# Mutants of an antibody Fv against molybdopterin synthase subunit MoaD

The target is molybdopterin synthase subunit MoaD from Thermosipho.

Target sequence: MKVNFIGGIRYLIGIKELEVNFGNLDDIFKEISKKIGKTLNFIIDKENNKTFVVLKENGKELRFSVVIHNNGENILKKEQLEDGDLSIIMPVGGG

Starting Fv, with its heavy chain (HC) and light chain (LC) each numbered sequentially: VH: QVQLVQSGAEVKKPGASVKVSCKAFGYTFTNYYIHWVRQAPGQGLEWVGWIDTDDGETNYAQKFQGRVTMTRDTSISTAYMELSRLRSDDTAVYYCARLGNTLGRFDIWGQGTMVTVSS VL: DIQMTQSPSSVSASVGDRVTIACRASESVELILNWYQQRPGKAPQLLIYAAIILQSGVPSRFSGSGSGTDFTLTINSLQPEDFATYYCQQLYSDPSTFGGGTKLEIK

This is the structural model for those sequences.
């Protein structure tokens, strides 16, 4: 499974993409965390239609708004992930 | 010791080009982006662009698009910024800076290279 | 492009004073805001990243706060070596942009 990092998140975690074993979101984020040498977690808030990534730095948890797509579909609208692509997108204002 | 060492000061005429080098020491060069930032005399900091030192991908501020070229030579751990069609308002100190691995920050800066453009 | 507005442009203060410097983004940069110190004739040096995290080796009298659009750098008990120019920077989206700077001068 290919994980793509799009927008400002590339500077946040220092990589553009990563190949990982297909699995659930927890396992994918464990592989990302191993690659970047820091704990990266996620929060899914379906009630408010929001997704976040959480980076631990110096004992602090830093939360950043993201959109996560799996094969072009927002994961908030999916029951489960499918093998293929995962895109973690930090939305930007006008460019 | 981790550091970025830049090439020396340059004096250029309008219409010329300048190429500034930025050599990395003490870390794995291809693991970090290099950003370029300039500062005109008595003025603030202005972002020029970045290069991904691993694959050579670049992104430039719109104001420099078509005049700036950023390159790197991984065999000598060196990044370059070339600015063409120089004009007097390009007179500035040009800095290279390393983008830290996480949490987007410039943790190491070169000493700066003064580029003076005068007729 | 995200515009960064710094205020004040200069401040006069005495050793031992508490100084605050403000930075405002034209749109949200979440926590992806950095603070740099620049002494005359020197390259900038990183003070604070992710709005609130102190860079290693930076004295604890420096602190950062804020998120989204409004940010503050605070220097508690100003020291002689703190007289410099301070810049905020967003690295949320390209192009990265800096505030106009705040020159901190001895009174």
């Amino acid at each position: 499974m290919k994980v793509n990092f799009i927008g400002g998140i590339r500077y946040l975690i220092g990589i553009k993409e990563l190949e990982v074993n297909f699995g659930n979101l927890d396992d994918i984020f464990k592989e990302i965390s191993k690659k970047i040498g820091k704990t990266l977690n996620f929060i899914i808030d379906k009630e408010n239609n929001k997704t976040f990534v959480v980076l631990k730095e110096n004992g602090k948890e830093l939360r950043f708004s993201v959109v996560i797509h799996n094969n072009g579909e927002n994961i908030l609208k999916k029951e489960q992930l499918e093998d293929g692509d995962l895109s973690i997108i930090m939305p930007v204002g006008g460019g | 010791q981790v550091q970025l060492v830049q090439s020396g000061a340059e004096v250029k005429k309008p219409g010329a080009s300048v190429k500034v080098s930025c050599k990395a020491f003490g870390y794995t060069f291809t693991n970090y982006y290099i950003h370029w930032v300039r500062q005109a005399p008595g003025q603030g900091l202005e972002w020029v662009g970045w290069i991904d030192t691993d694959d050579g991908e670049t992104n430039y501020a719109q104001k420099f698009q078509g005049r700036v070229t950023m390159t790197r030579d991984t065999s000598i751990s060196t990044a370059y910024m070339e600015l063409s069609r120089l004009r007097s308002d390009d007179t500035a100190v040009y800095y290279c800076a390393r983008l830290g691995n996480t949490l987007g920050r410039f943790d190491i800066w070169g000493q700066g290279t003064m580029v003076t453009v005068s007729s | 492009d995200i515009q960064m507005t710094q205020s004040p442009s200069s401040v006069s203060a005495s050793v031992g004073d508490r100084v605050t410097i403000a930075c405002r983004a034209s749109e949200s940069v979440e926590l992806i805001l950095n603070w740099y110190q620049q002494r005359p004739g020197k390259a900038p040096q990183l003070l604070i990243y992710a709005a609130i995290i102190l860079q290693s080796g930076v004295p604890s009298r420096f602190s950062g706060s804020g998120s989204g659009t409004d940010f503050t750098l605070t220097i508690n008990s100003l020291q002689p070596e703190d007289f410099a120019t301070y810049y905020c920077q967003q690295l949320y989206s390209d192009p990265s942009t800096f505030g106009g700077g705040t020159k901190l001068e001895i009174k």

All structures and binding effects described here, however plausible, are computed rather than measured.

## LC S93L

LC Ser93, in CDR-L3, rests against target Val92. With S93L, the predicted affinity of the starting baseline is retained. Leucine meets the same valine and finds no new partner, so its extra hydrophobic surface appears to add little. Serine is kept.

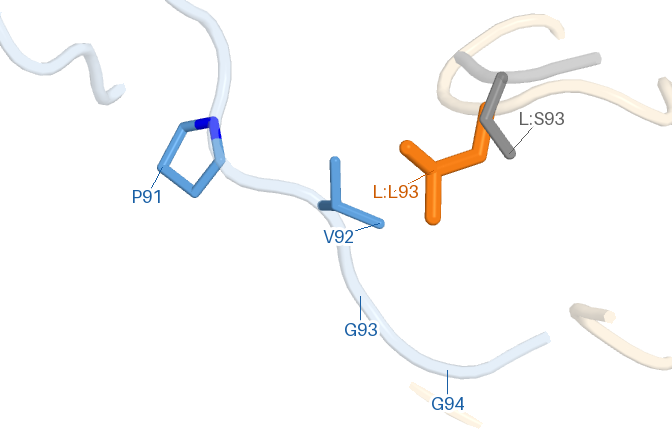
LC S93L beside target Pro91, Val92, Gly93 and Gly94, with the old side chain gray, the new one orange and target residues blue. Dashes in these pictures mark polar contacts in a single prediction; the discussion ignores those that don't recur across predictions.

## LC I32F/L91K

LC Ile32 (CDR-L1) packs against target Leu12, Phe64 and Met90, while LC Leu91 (CDR-L3) grazes target Tyr11. For predicted binding, I32F/L91K is very harmful, and it is not adopted. No reliable bound arrangement emerges. A bulky ring could crowd this hydrophobic patch, and burying a lysine charge could be costly, but the two effects cannot be separated.

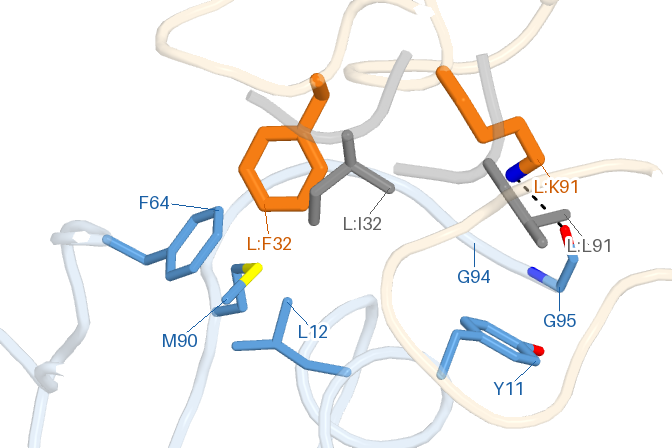
LC I32F/L91K with target Tyr11, Leu12, Phe64 and Met90.

## LC Y92D

LC Tyr92, in CDR-L3, lies against target Met90 and hydrogen-bonds to the backbone of target Pro91. For the Y92D mutant, predicted affinity falls far below the baseline. The complex cannot be modelled with confidence. Aspartate probably fits poorly because it can neither cover methionine as a ring does nor donate a hydrogen bond from its side chain.

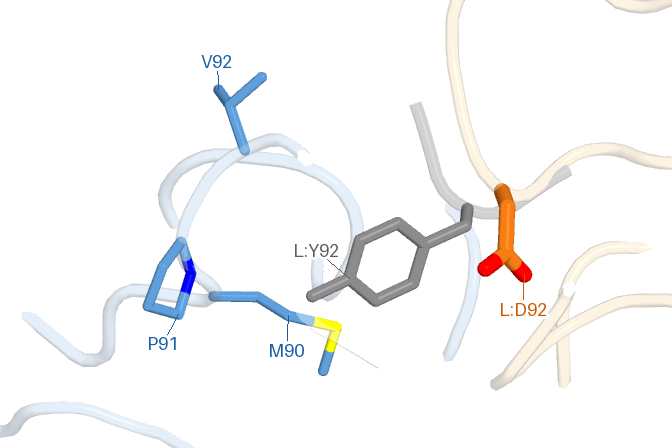
LC Y92D with target Met90, Pro91 and Val92.

## LC L54T

LC Leu54, in CDR-L2, makes only marginal contact with target Asn58. The L54T mutant is expected to bind about as strongly as the baseline, which stays in place. Threonine is similarly peripheral, suggesting that a smaller, more polar side chain matters little here.

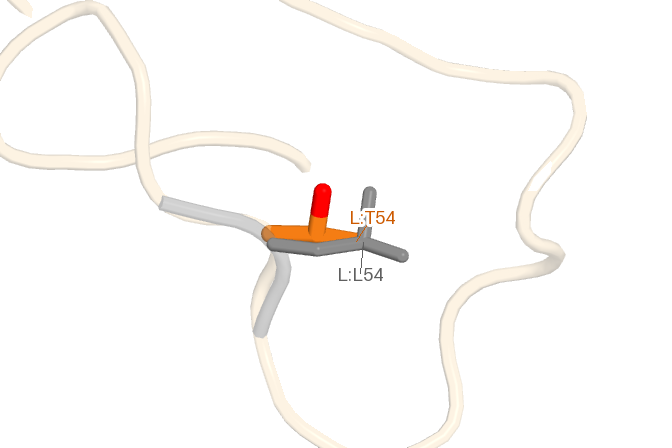
LC L54T, with no target residue near enough to be drawn.

## LC E27M/L91M

LC Glu27 (CDR-L1) brushes target Gly93 and Gly94, and LC Leu91 only just reaches target Tyr11. The verdict on E27M/L91M is improved predicted binding, and this mutant becomes the baseline. LC Met91 now packs against target Tyr11, whereas LC Met27 merely grazes target Val92. HC Leu103 also gains a main-chain hydrogen bond with target Tyr11. A flexible methionine settling against the aromatic ring is a plausible cause, although neither mutation is tested alone.

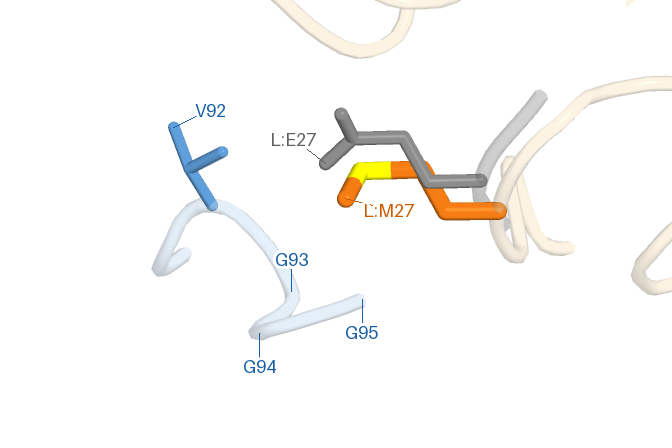
LC E27M with target Val92, Gly93, Gly94 and Gly95.

## HC Y33D

HC Tyr33, in CDR-H1, contacts target Tyr11 and Lys16. With Y33D, predicted affinity improves over the baseline, and the mutation is carried forward. Aspartate forms a salt bridge with target Arg10. Nearby, HC His35 gains packing against target Tyr11, and HC Trp50 against target Arg10 and Tyr11, while HC Asp52 loses its packing against target Lys16. The benefit may come both from complementary charge and from the room that a smaller residue leaves for neighbouring rings.

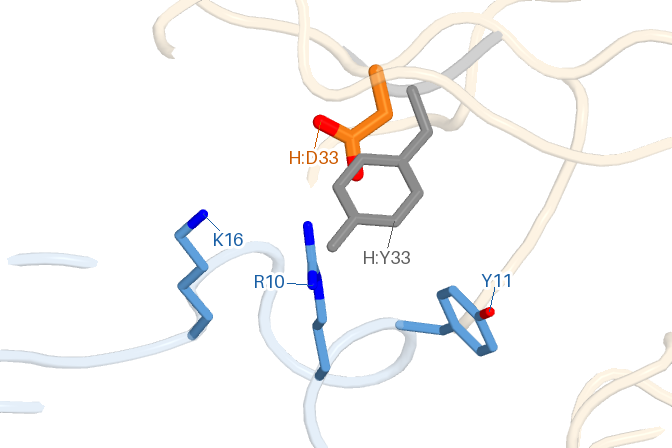
HC Y33D with target Arg10, Tyr11 and Lys16.

## LC L31I

LC Leu31, in CDR-L1, sits against target Leu62 and Phe64. For binding to the target, L31I is predicted to be harmful, so leucine stays. Isoleucine touches the same residues, and the contacts therefore do not explain the loss. Branching at the β-carbon, next to the backbone, may suit this site less well.

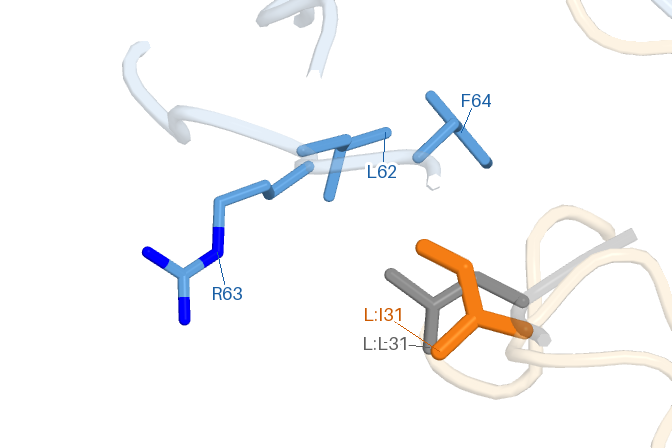
LC L31I with target Leu62, Arg63 and Phe64.

## HC D55F/G104H

HC Asp55 (CDR-H2) forms a salt bridge with target Lys16, and HC Gly104 (CDR-H3) shares a main-chain hydrogen bond with target Tyr11. For the D55F/G104H mutant, computed affinity drops steeply relative to the baseline, and the pair is discarded. Its placement on the target is too uncertain to assign contacts. Phenylalanine cannot keep the charge pair, and histidine adds bulk where the backbones approach closely, so either or both could be responsible.

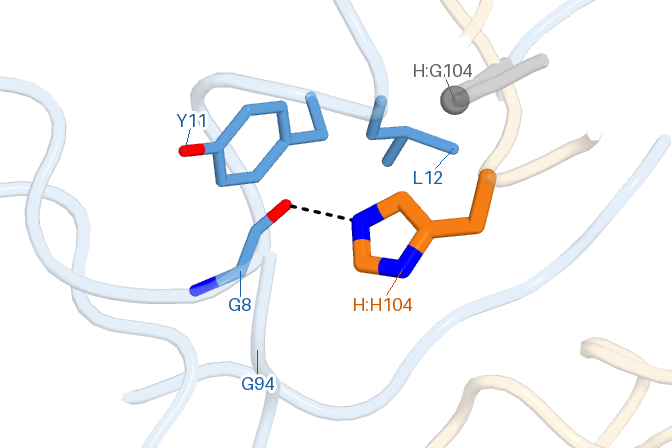
HC G104H with target Gly8, Tyr11, Leu12 and Gly94.

## LC E30Q

LC Glu30, in CDR-L1, packs against target Phe64 and Ser65 and hydrogen-bonds to that serine's backbone and side chain. The E30Q mutant is predicted to bind more strongly than the baseline and replaces it. Glutamine keeps the packing and the backbone bond but gives up the bond to the serine side chain. Elsewhere, LC Ile52 gains a backbone hydrogen bond to target Lys60 and contact with target Leu62, and LC Tyr92 gains packing against target Pro91. A neutral amide is probably easier than a carboxylate to bury beside a phenylalanine, which may let the light chain settle closer.

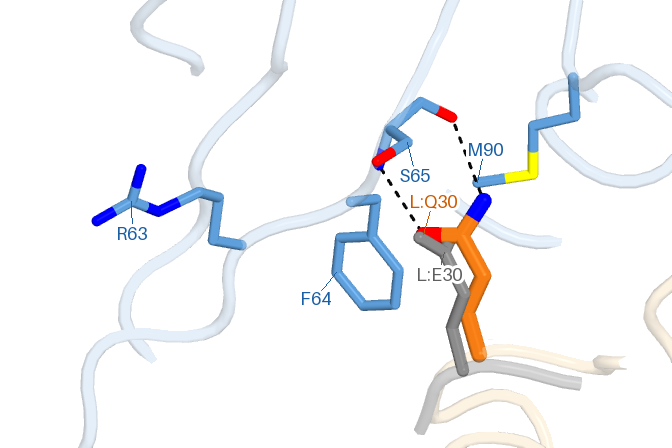
LC E30Q with target Arg63, Phe64, Ser65 and Met90.

## LC L31V

LC Leu31 still spans target Leu62 and Phe64 in this baseline. The verdict on L31V is greatly reduced predicted binding, and it is set aside. Valine reaches only the phenylalanine. LC Ile52 also loses its hydrogen bond to target Lys60, and LC Ile53 parts from target Asn58 and Lys60. Together with L31I, this suggests that β-branching is disfavoured here and that shortening the side chain further loosens the adjacent CDR-L2.

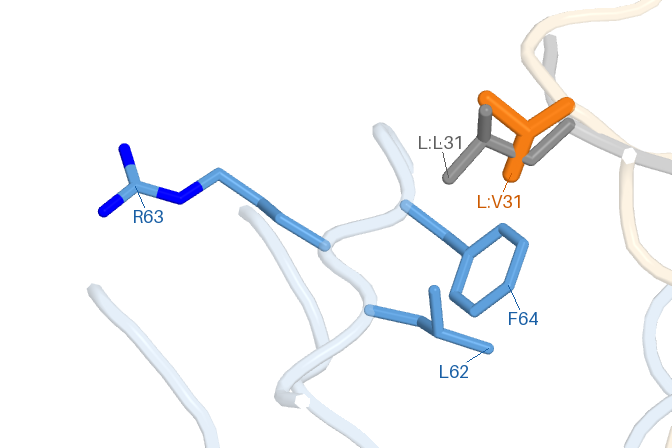
LC L31V with target Leu62, Arg63 and Phe64.

## HC L103N

HC Leu103, in CDR-H3, nestles among target Leu12, Leu55, Glu57, Leu62 and Phe64, with a main-chain hydrogen bond to target Leu12. With L103N, predicted affinity is diminished versus the baseline, and leucine is kept. Asparagine makes main-chain bonds with target Tyr11 and Leu12, and both touches and hydrogen-bonds to target Glu57. However, the hydrophobic contacts disappear, as does the packing of HC Trp50 against target Tyr11. The added polar bonds apparently cannot pay for vacating a largely nonpolar pocket.

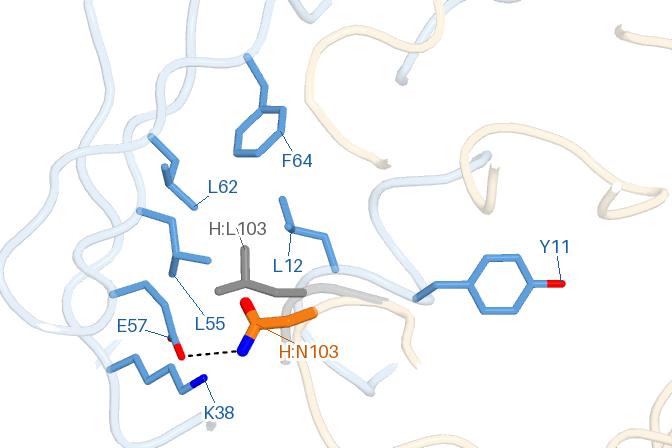
HC L103N with target Leu12, Leu55, Glu57, Leu62 and Phe64.

## LC I53V

LC Ile53, in CDR-L2, lies across target Glu57, Asn58, Lys60 and Leu62. For modelled binding, I53V is inconsequential, and the baseline stands. Valine keeps all of these partners except the lysine, against which LC Ile52 now packs. The neighbour may thus compensate for the missing methyl group.

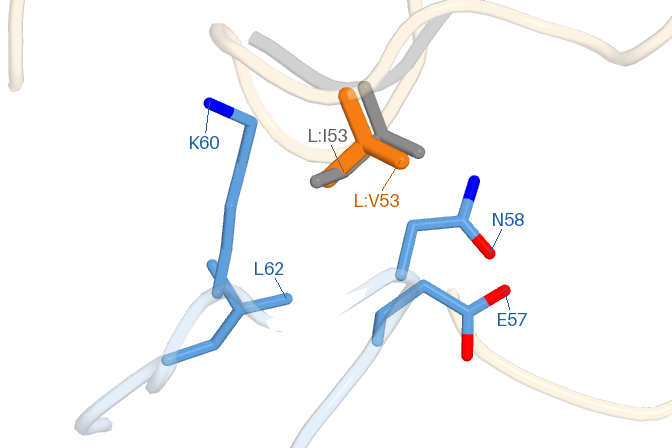
LC I53V with target Glu57, Asn58, Lys60 and Leu62.

## HC T102A/L103I

In CDR-H3, HC Thr102 contacts target Ile13 and Lys38, next to HC Leu103 in its pocket. For the T102A/L103I mutant, predicted affinity falls relative to the baseline, and neither mutation is kept. HC Ala102 retains only target Lys38. HC Ile103 retains only target Leu55 and Glu57 and loses the main-chain bond to target Leu12, while HC Trp50 no longer packs against target Tyr11. Poorer filling of the pocket would agree with L103N, but trimming the threonine may also contribute.

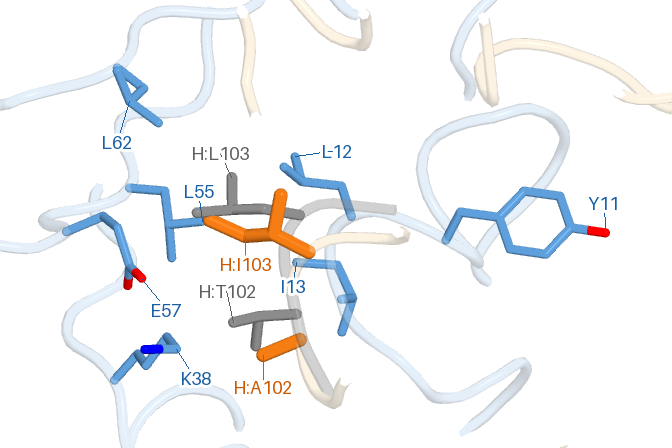
HC T102A/L103I with target Leu12, Ile13, Lys38, Leu55, Glu57 and Leu62.

## LC I52F/S93G

LC Ile52 (CDR-L2) touches target Leu62 and makes a backbone hydrogen bond to target Lys60, while LC Ser93 now only skims target Val92. The I52F/S93G mutant is expected to bind more weakly than the baseline and is not adopted. LC Phe52 packs against target Lys60 and Leu62 without the hydrogen bond, and LC Gly93 stays marginal. LC Ile32 gains contact with target Leu12, but LC Leu31 loses target Leu62 and LC Ile53 loses target Asn58. The larger ring may displace its neighbours, though added flexibility from glycine cannot be excluded.

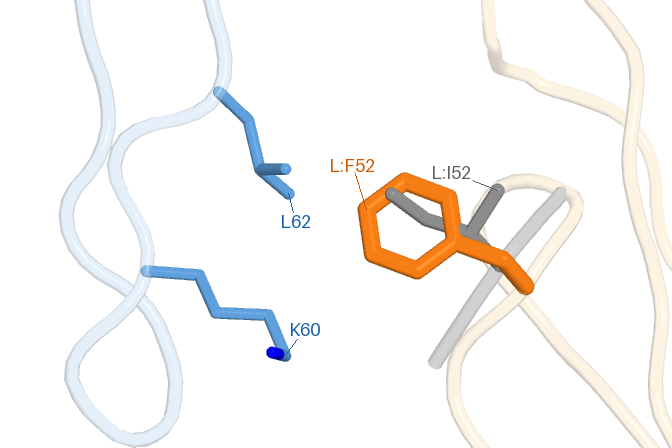
LC I52F with target Lys60 and Leu62.

## LC Y92T

LC Tyr92 now covers target Met90 and Pro91, hydrogen-bonds to that proline's backbone and shares a main-chain bond with target Gly8. The verdict on Y92T is reduced predicted binding, so tyrosine remains. Threonine preserves the interactions with target Gly8 and Met90 but loses those with Pro91. As with Y92D, a short side chain seems unable to replace a ring that provides packing and carries a hydroxyl at its far end.

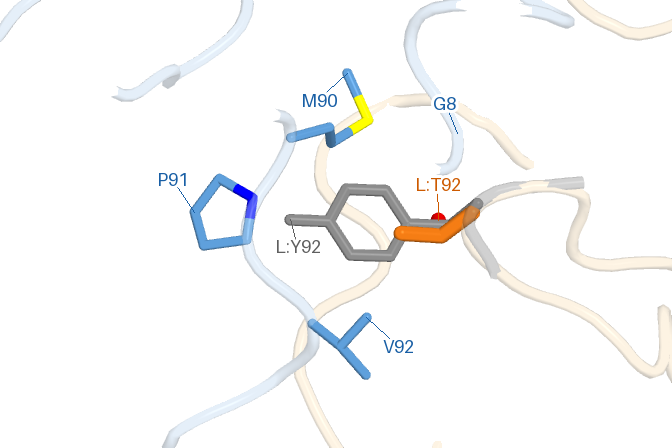
LC Y92T with target Gly8, Met90, Pro91 and Val92.

## HC Y33D with LC E27M/E30Q/L91M

The best design overall combines HC Y33D with LC E27M/E30Q/L91M. It is predicted to bind far better than the starting Fv, and its interface is modelled with confidence.

Final sequence: VH: QVQLVQSGAEVKKPGASVKVSCKAFGYTFTNYDIHWVRQAPGQGLEWVGWIDTDDGETNYAQKFQGRVTMTRDTSISTAYMELSRLRSDDTAVYYCARLGNTLGRFDIWGQGTMVTVSS VL: DIQMTQSPSSVSASVGDRVTIACRASMSVQLILNWYQQRPGKAPQLLIYAAIILQSGVPSRFSGSGSGTDFTLTINSLQPEDFATYYCQQMYSDPSTFGGGTKLEIK

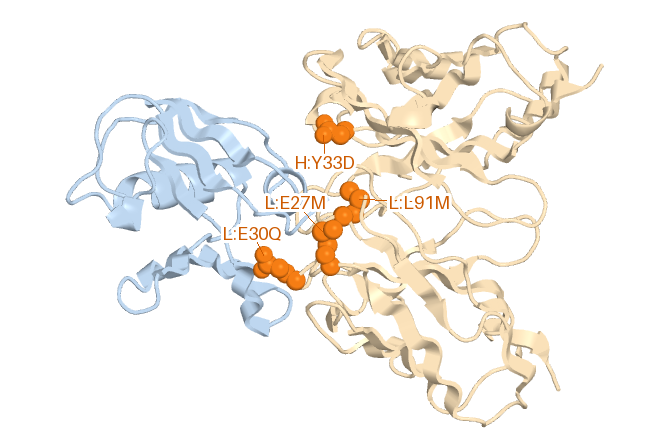
The whole final complex, with the target pale blue, the binder pale orange and the side chains that differ from the start as orange spheres.

## What the predictions favour against MoaD

The predictions favour closely fitted nonpolar side chains on the target surface formed by Leu12, Leu55, Leu62, Phe64 and Met90. Leucine is the best residue tried at HC 103 and LC 31, supported by isoleucines at LC 32 and 52. Tyrosine is preferred at LC 92, where it reaches target Pro91, and neutral glutamine is preferred to glutamate at LC 30.

Target Tyr11 is a second focus, surrounded by HC His35, Trp50 and Leu99 and by LC Met91 and Asp94. The CDR-H3 backbone at HC Asn101, Leu103 and Gly104 bonds to the target main chain alongside it. Acidic residues suit the adjacent basic patch, where HC Asp52, Asp55 and Glu57 pair with target Lys16. Aspartate is also favoured at HC 33, although its salt bridge to target Arg10 is not evident in the final model.

The predictions disfavour β-branched residues at LC 31, short polar ones at LC 92 and asparagine at HC 103. Added bulk at LC 32, LC 52 or HC 104, lysine at LC 91 and loss of the HC 55 charge are suspect, but each is seen only in a double mutant. The single mutations tried at LC 53, 54 and 93 are tolerated without predicted gain.